# Substitutions in a minibinder against a clostridial protein

The target is a pyridoxamine 5'-phosphate oxidase N-terminal domain-containing protein from Clostridia.

Target sequence: MATATVTGNELKKTIINFLKKKDTGALATSGIETRVSPVKYFLGEGLDIYIHSNGGSKFKNLEKNKEVCLLVSTEFYGDYETIKGVQIFGQAEVGQEGSDLYKQAEKYCPFEHMGDEGGYIIKINAKKAVYKDAVDGDGEKNVWKA

Starting minibinder: SETLEQQEERMMNELLPKAQRMTIEEIRRELKRLARARPGMSPKDQLMFKFAVMLLILMLMQKQFEANGDDNQ

Structure prediction before any mutation:
């Protein structure tokens, strides 16, 4: 009942802060076949996520299936108790250079350059996030839902 | 020729079928191997291993969820 609502707002803030401290992740797409792509991301409002890309197999998947998962984690140095990770599940929108979505992403981008000239923006509208303080331990699984 | 972004995507997706077939214990061993190999790598090679580690962490989390569901029968 109310437990998820209370932890949901605090958990959302924790996840946003975690994501702001990183800039790379692994984007899982499906549709034709499951693919995982390395991506550089940045945040928009809340848990909206933008990714610039010049192409690749993920776009053929996205034509058929908008559901995606983005993983962002801390690095592994041999101590599983310190690996933190978040999976962001959501629906992707794609916009070419010149589109309203692309222009929207440019307004949020904290980097000097969003990416190489041209290309595409992928926006993830987050629906669910799974966060673990210790990915490969008995660490608690924390689920946020939009 | 292939851009760096394209190279990274191809390499990760070449690893993906292997990662999907690995057991939790095999993933743990590979993560430790990668961690031991990281010192002394070039910045480019470290970025490539960073994405390989992310893929393995993703698979680890997925397989842990599946194992917990299967074990609760």
């Amino acid at each position: 009942m109310a437990t998820a609502t209370v932890t949901g707002n605090e958990l959302k803030k924790t996840i946003i802060n975690f994501l702001k401290k990183k800039d790379t992740g692994a984007l899982a797409t499906s549709g034709i076949e499951t693919r995982v792509s390395p991506v550089k991301y940045f945040l928009g409002e809340g848990l909206d996520i933008y990714i610039h890309s010049n192409g690749g197999s993920k776009f053929k998947n996205l034509e058929k299936n908008k559901e995606v998962c983005l993983l962002v984690s801390t690095e592994f140095y041999g101590d599983y108790e310190t690996i933190k990770g978040v999976q962001i599940f959501g629906q992707a929108e794609v916009g070419q250079e010149g589109s309203d979505l692309y222009k929207q992403a440019e307004k949020y981008c904290p980097f000097e350059h969003m990416g190489d000239e041209g290309g595409y923006i992928i926006k993830i509208n987050a629906k669910k996030a799974v966060y673990k303080d210790a990915v490969d331990g008995d660490g608690e699984k924390n689920v946020w839902k939009a | 020729s292939e851009t760096l972004e394209q190279q990274e995507e191809r390499m990760m997706n070449e690893l993906l079928p292997k990662a999907q077939r690995m057991t939790i214990e095999e993933i743990r061993r590979e993560l430790k191997r990668l961690a031991r190999a990281r010192p002394g790598m070039s910045p480019k090679d470290q970025l490539m291993f960073k994405f390989a580690v992310m893929l393995l962490i993703l698979m680890l989390m997925q397989k842990q969820f599946e194992a917990n569901g299967d074990d609760n029968q």

All structures and binding outcomes here are computed predictions, and none comes from an experiment.

Step 1. The substitution L55T, in binder helix 3, ranks higher than the starting design and is carried forward. Leu55 rests against the target's strand residue Val36, which the smaller threonine only grazes. Binder Met12 and Asn13 gain packing with target Ala26 and Val36 respectively, while binder Leu60 loses target Asp136. Less bulk at position 55 may let helix 1 settle closer.

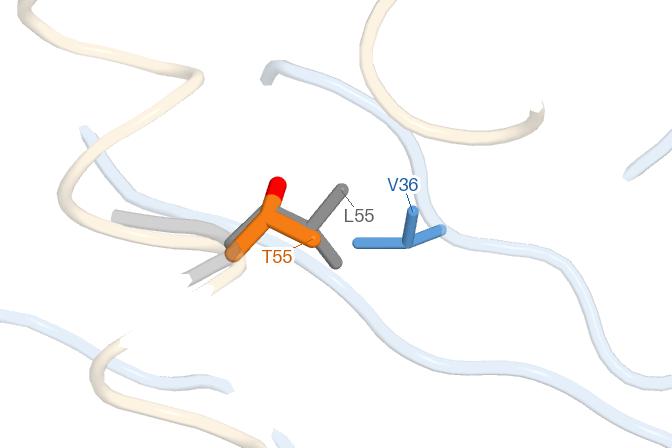
L55T beside target Val36, with the old side chain in gray, the new one in orange and target residues in blue. Throughout, dashed lines are the polar contacts of just the one model drawn; the text goes by what most predictions agree on, which may be fewer bonds.

Step 2. With L31H, in helix 2, predicted affinity is far lower than for the best design so far, and leucine stays. Leu31 makes only marginal contact with target Phe76, yet the histidine variant cannot be placed reliably on the target. So slight a contact does not explain the loss; a polar ring may disturb the binder's own packing.

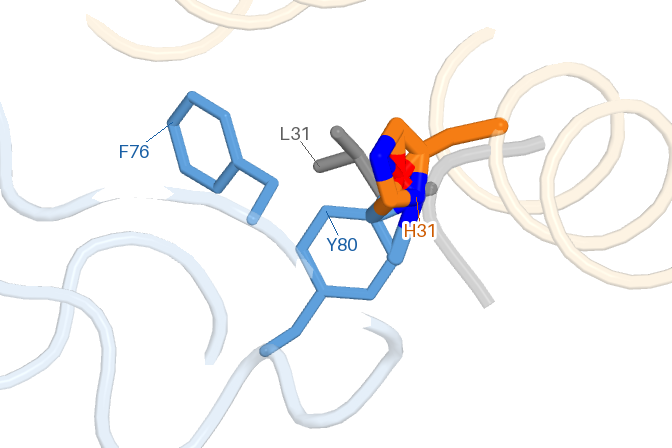
L31H with target Phe76 and Tyr80.

Step 3. N13F, in helix 1, is expected to hurt greatly and is dropped. Asn13 lies against target Arg35 and Val36 and hydrogen-bonds to the Val36 backbone. With phenylalanine, no dependable binding arrangement emerges, probably because the bulky ring cannot supply that bond to the strand.

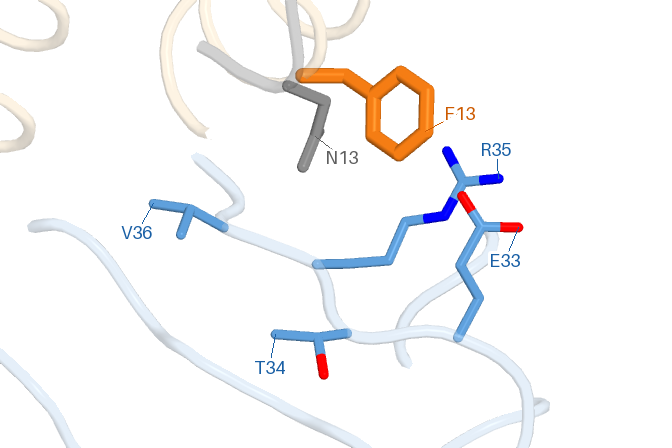
N13F with target Glu33, Thr34, Arg35 and Val36.

Step 4. N72G, in the binder's C-terminal loop, leaves predicted affinity about unchanged and is not kept. Asn72 only brushes target Lys128, and glycine has no persistent partner. Binder Phe65 also loses its packing with target Lys141, at no evident cost.

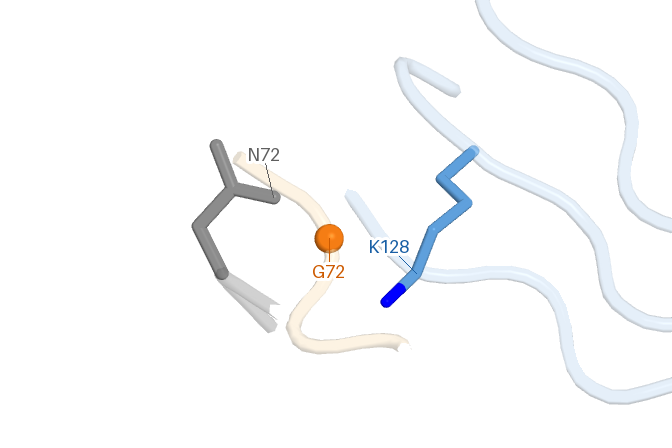
N72G near target Lys128, with the old binder superposed on the new pose.

Step 5. E9M, in helix 1, is predicted to destabilize the complex severely, so glutamate remains. Glu9 hydrogen-bonds to target Ser37 and sits against both Ser37 and Pro38, whereas the variant's position on the target is uncertain. Methionine has similar reach but no carboxylate, which suggests that this site needs polar bonding as well as packing.

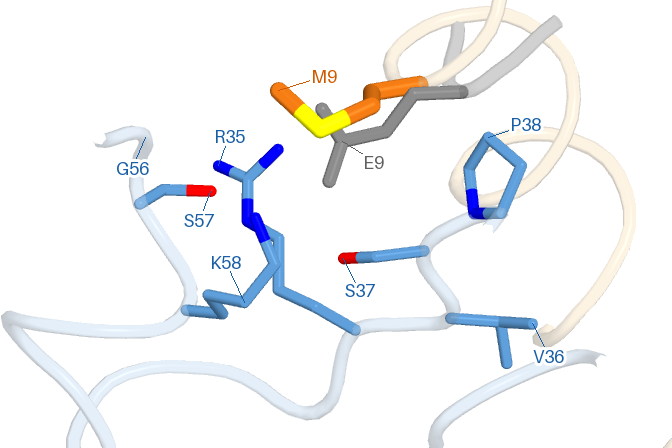
E9M with target residues including Arg35, Ser37 and Pro38.

Step 6. V53G, in helix 3, is expected to help and joins the best design so far. Val53 presses against Phe76 in a target loop; glycine nearly gives up that contact, and binder Arg38 gains a salt bridge with target Glu75. Glycine usually costs helix stability, but removing the branched side chain may allow a better fit against this loop.

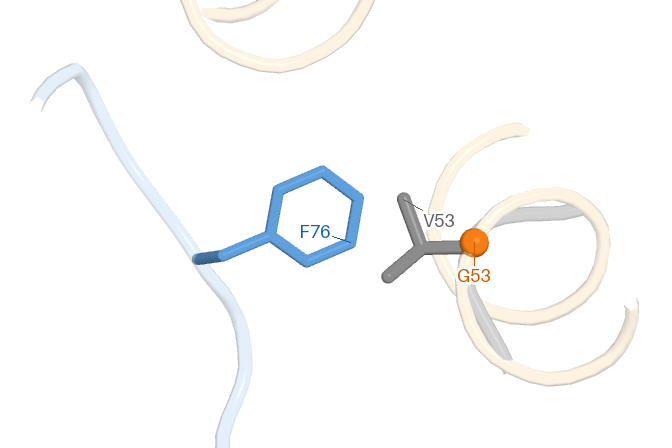
V53G beside target Phe76.

Step 7. R28K, in helix 2, ranks about level with the best design so far, and arginine is retained. Both side chains lie against target Asp136, but arginine forms a salt bridge with it, while lysine hydrogen-bonds to its backbone. One polar interaction appears to compensate for the other.

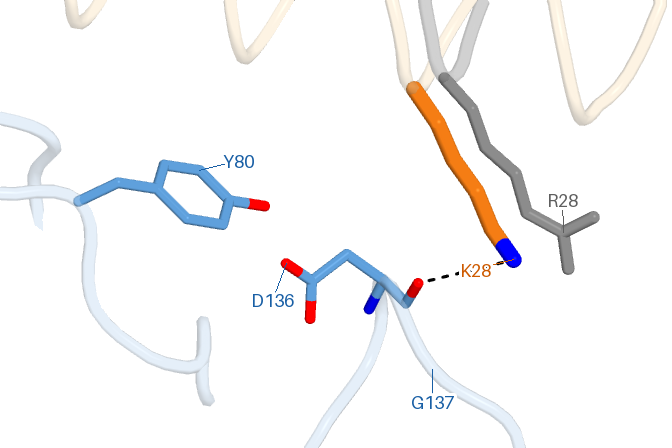
R28K with target Tyr80, Asp136 and Gly137.

Step 8. E9R, in helix 1, ranks far lower and is discarded. In the best design so far, Glu9 forms a salt bridge with target Arg35 in addition to its contacts with Ser37 and Pro38. The variant has no well-defined placement, plausibly because arginine brings a like charge toward Arg35. Together with E9M, this points to a need for the carboxylate.

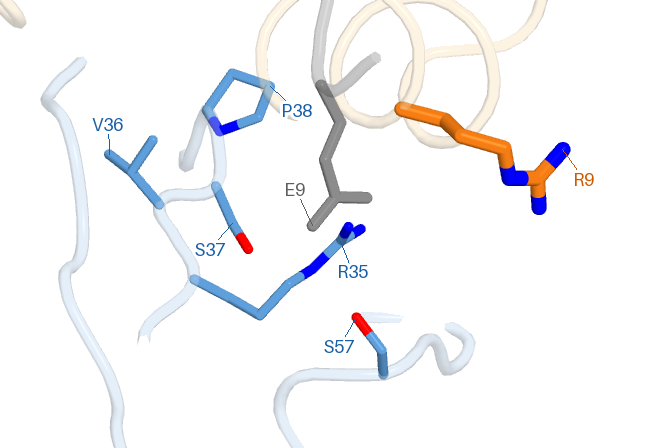
E9R near target Arg35, Ser37 and Pro38, with the variant superposed on the earlier design's pose.

Step 9. K50T and F51Y, made together in helix 3, give much lower predicted affinity, and neither is kept. Lys50 hydrogen-bonds to target Thr24 and forms a salt bridge with Glu75; the short, neutral threonine makes only a hydrogen bond to Glu75. Phe51 covers target Thr24 and Pro38, while tyrosine retains only Pro38. Both positions thus lose Thr24, and the penalty cannot be assigned to either alone.

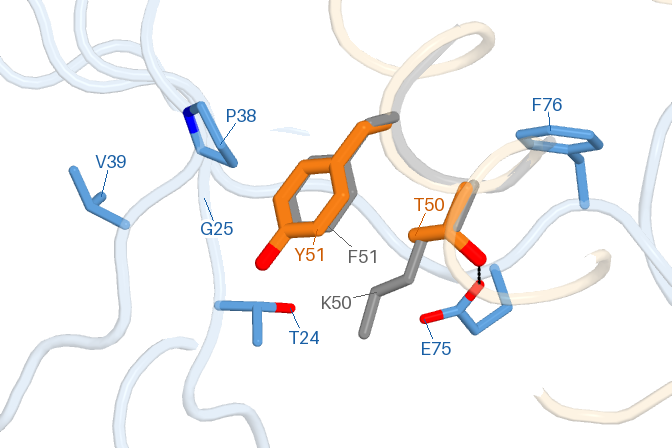
K50T and F51Y with target residues including Thr24, Pro38 and Glu75.

Step 10. F49A, in helix 3, is predicted to stabilize the complex and is carried forward. The Phe49 ring leans on target Phe76, which alanine scarcely reaches. Target Tyr77 gains packing from binder Pro39 and a hydrogen bond from binder Gln46. As with V53G, a smaller side chain facing Phe76 may let neighbouring loop residues engage.

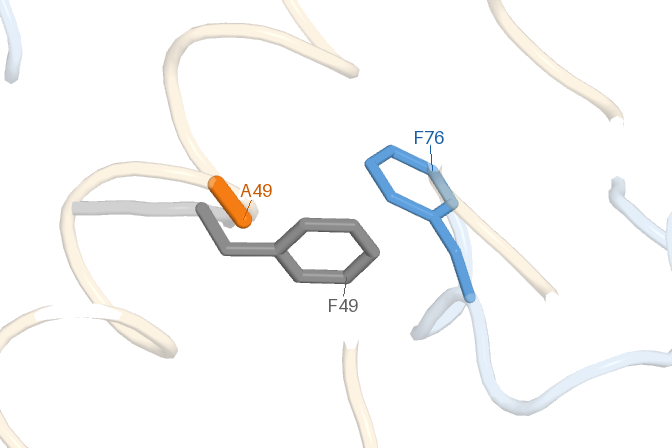
F49A beside target Phe76.

Step 11. With E8I in helix 1 and F65A in helix 3, predicted affinity is higher, and both enter the best design so far. Ile8 meets target Pro38 as glutamate does, but is a more hydrophobic partner for the proline ring. Ala65 gives up phenylalanine's packing with target Val130 and only skims Lys141. Either substitution, or both, could account for the gain.

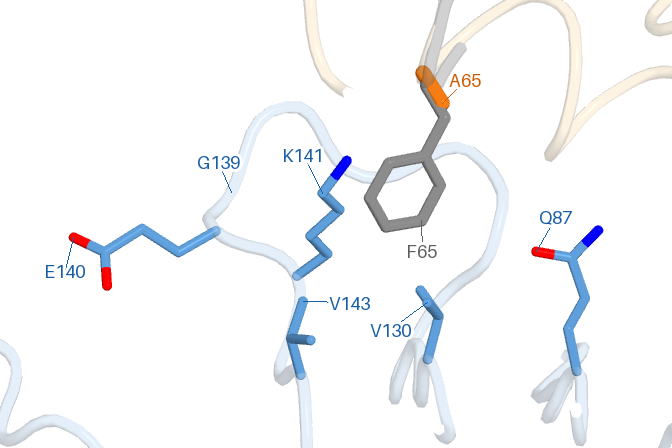
F65A with target residues including Gln87, Val130 and Lys141.

Step 12. N72R, in the C-terminal loop, is expected to make little difference and is not adopted. Asparagine's faint contact with target Lys128 gives way to no lasting contact. Like the glycine variant, this suggests that position 72 contributes little.

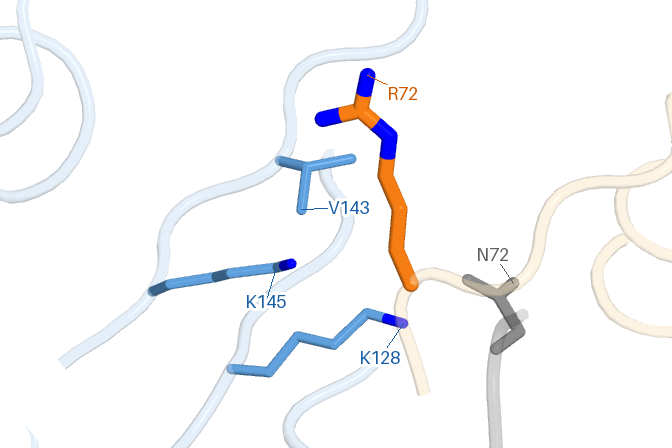
N72R with target Lys128, Val143 and Lys145, the old binder superposed on the new pose.

Step 13. M12I in helix 1, paired with N72L in the terminal loop, ranks lower, and both are set aside. Met12 spans target Ala26, Val36, Ser37 and Pro38, whereas the shorter, branched isoleucine keeps only Val36 and Pro38. Binder Asn13, Phe51 and Met61 also lose packing with target Val36, Thr24 and Gly85 respectively. Leu72 finds no stable partner in place of asparagine's light touch on target Lys128. M12I is the likelier cause, although it is not tested alone.

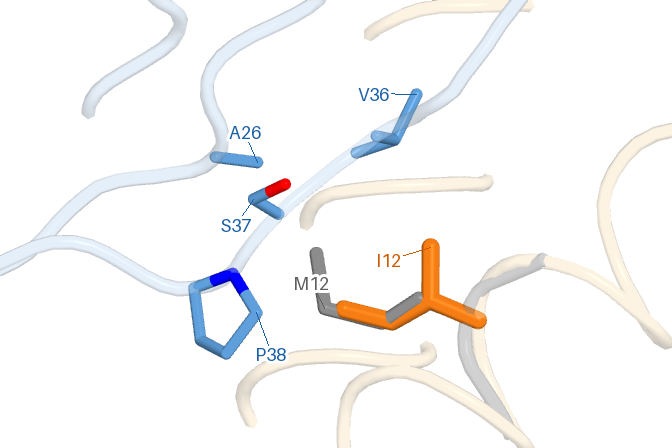
M12I with target Ala26, Val36, Ser37 and Pro38.

Step 14. For L16F, in helix 1, predicted affinity is about the same, and leucine stays. Both side chains contact target Val36, and the larger ring also reaches Thr34 in the adjoining loop. There seems to be room for extra bulk, but no clear reward.

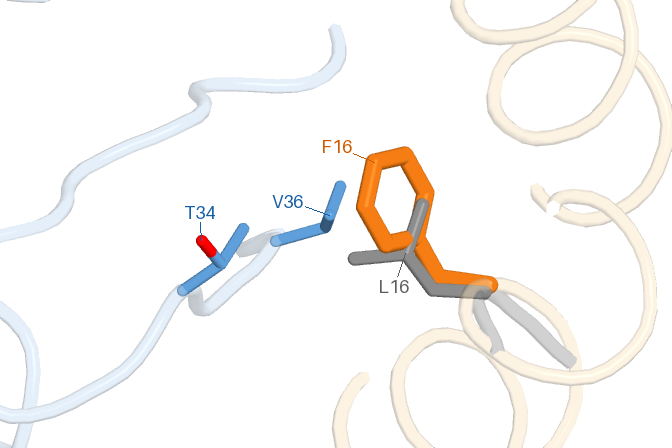
L16F with target Thr34 and Val36.

Step 15. K32E in helix 2 and K50R in helix 3 together leave the ranking essentially unchanged and are not kept. Glu32 loses lysine's packing against target Tyr80. Arg50 preserves the salt bridge with target Glu75 and trades the hydrogen bond to Thr24 for bonds to the backbone of Ser73 and Thr74. A long, positive side chain may suffice at position 50, though the two substitutions could offset each other.

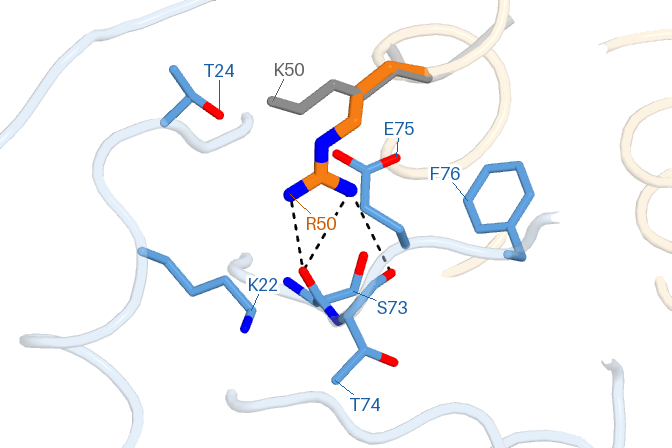
K50R with target residues including Thr24, Ser73, Thr74 and Glu75.

Step 16. L58M, in helix 3, is predicted to be roughly neutral, so leucine remains. Leu58 sits on target Leu71, and the flexible methionine extends to Ala26 and Ala28 as well. Binder Gln46 gains packing with target Tyr77, while binder Met61 loses target Gly85. These gains and losses may balance.

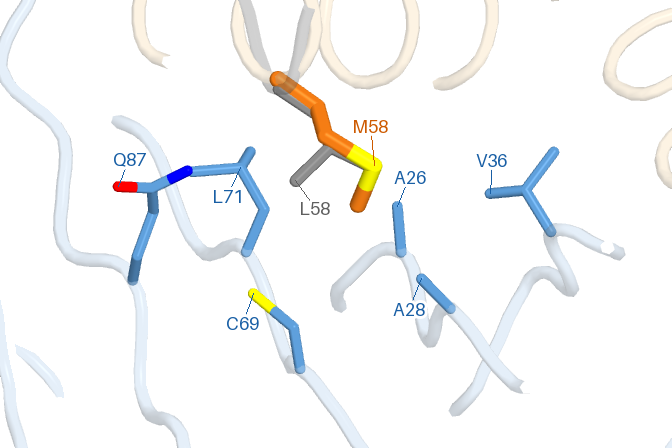
L58M with target residues including Ala26, Ala28 and Leu71.

The best design overall is that of step 11. It carries E8I, F49A, V53G, L55T and F65A and ranks far higher than the start, with a confidently predicted interface.

Final sequence: SETLEQQIERMMNELLPKAQRMTIEEIRRELKRLARARPGMSPKDQLMAKFAGMTLILMLMQKQAEANGDDNQ

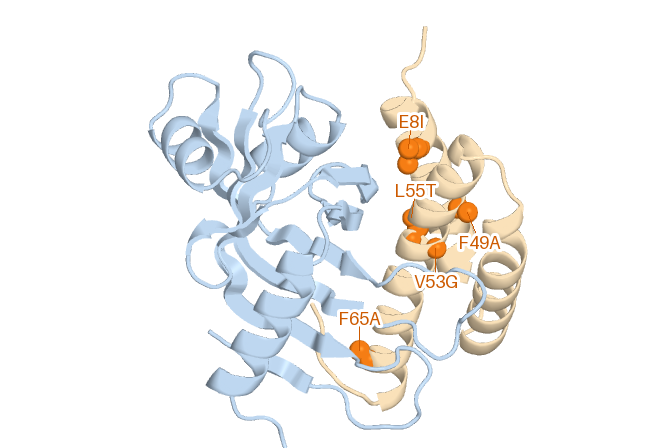
The final complex, with the target in pale blue, the binder in pale orange and side chains that differ from the start as orange spheres.

Against this target, the predictions favor a helix 1 matched to the strand from Arg35 to Pro38. Binder Glu9 supplies a carboxylate for target Arg35 and Ser37, and binder Asn13 an amide for the Val36 backbone. Position 12 probably needs a long, flexible hydrophobic side chain, while position 16 accepts leucine or phenylalanine. In helix 3, binder Phe51 covers target Thr24 and Pro38, the hydrophobic Met54, Ile57 and Leu58 gather on target Leu71, and binder Met61 lies across nearby strands. Positive side chains at binder positions 38 and 50 complement target Glu75, as one at position 28 does Asp136.

The predictions also favor small residues at binder positions 49 and 53, facing target Phe76, and at 55, facing Val36. They disfavor removing the polar groups at positions 9 and 13, placing histidine at 31, and combining Thr50 with Tyr51. Extra contacts at positions 16 and 58, or substitutions at 72, bring no clear gain in predicted affinity.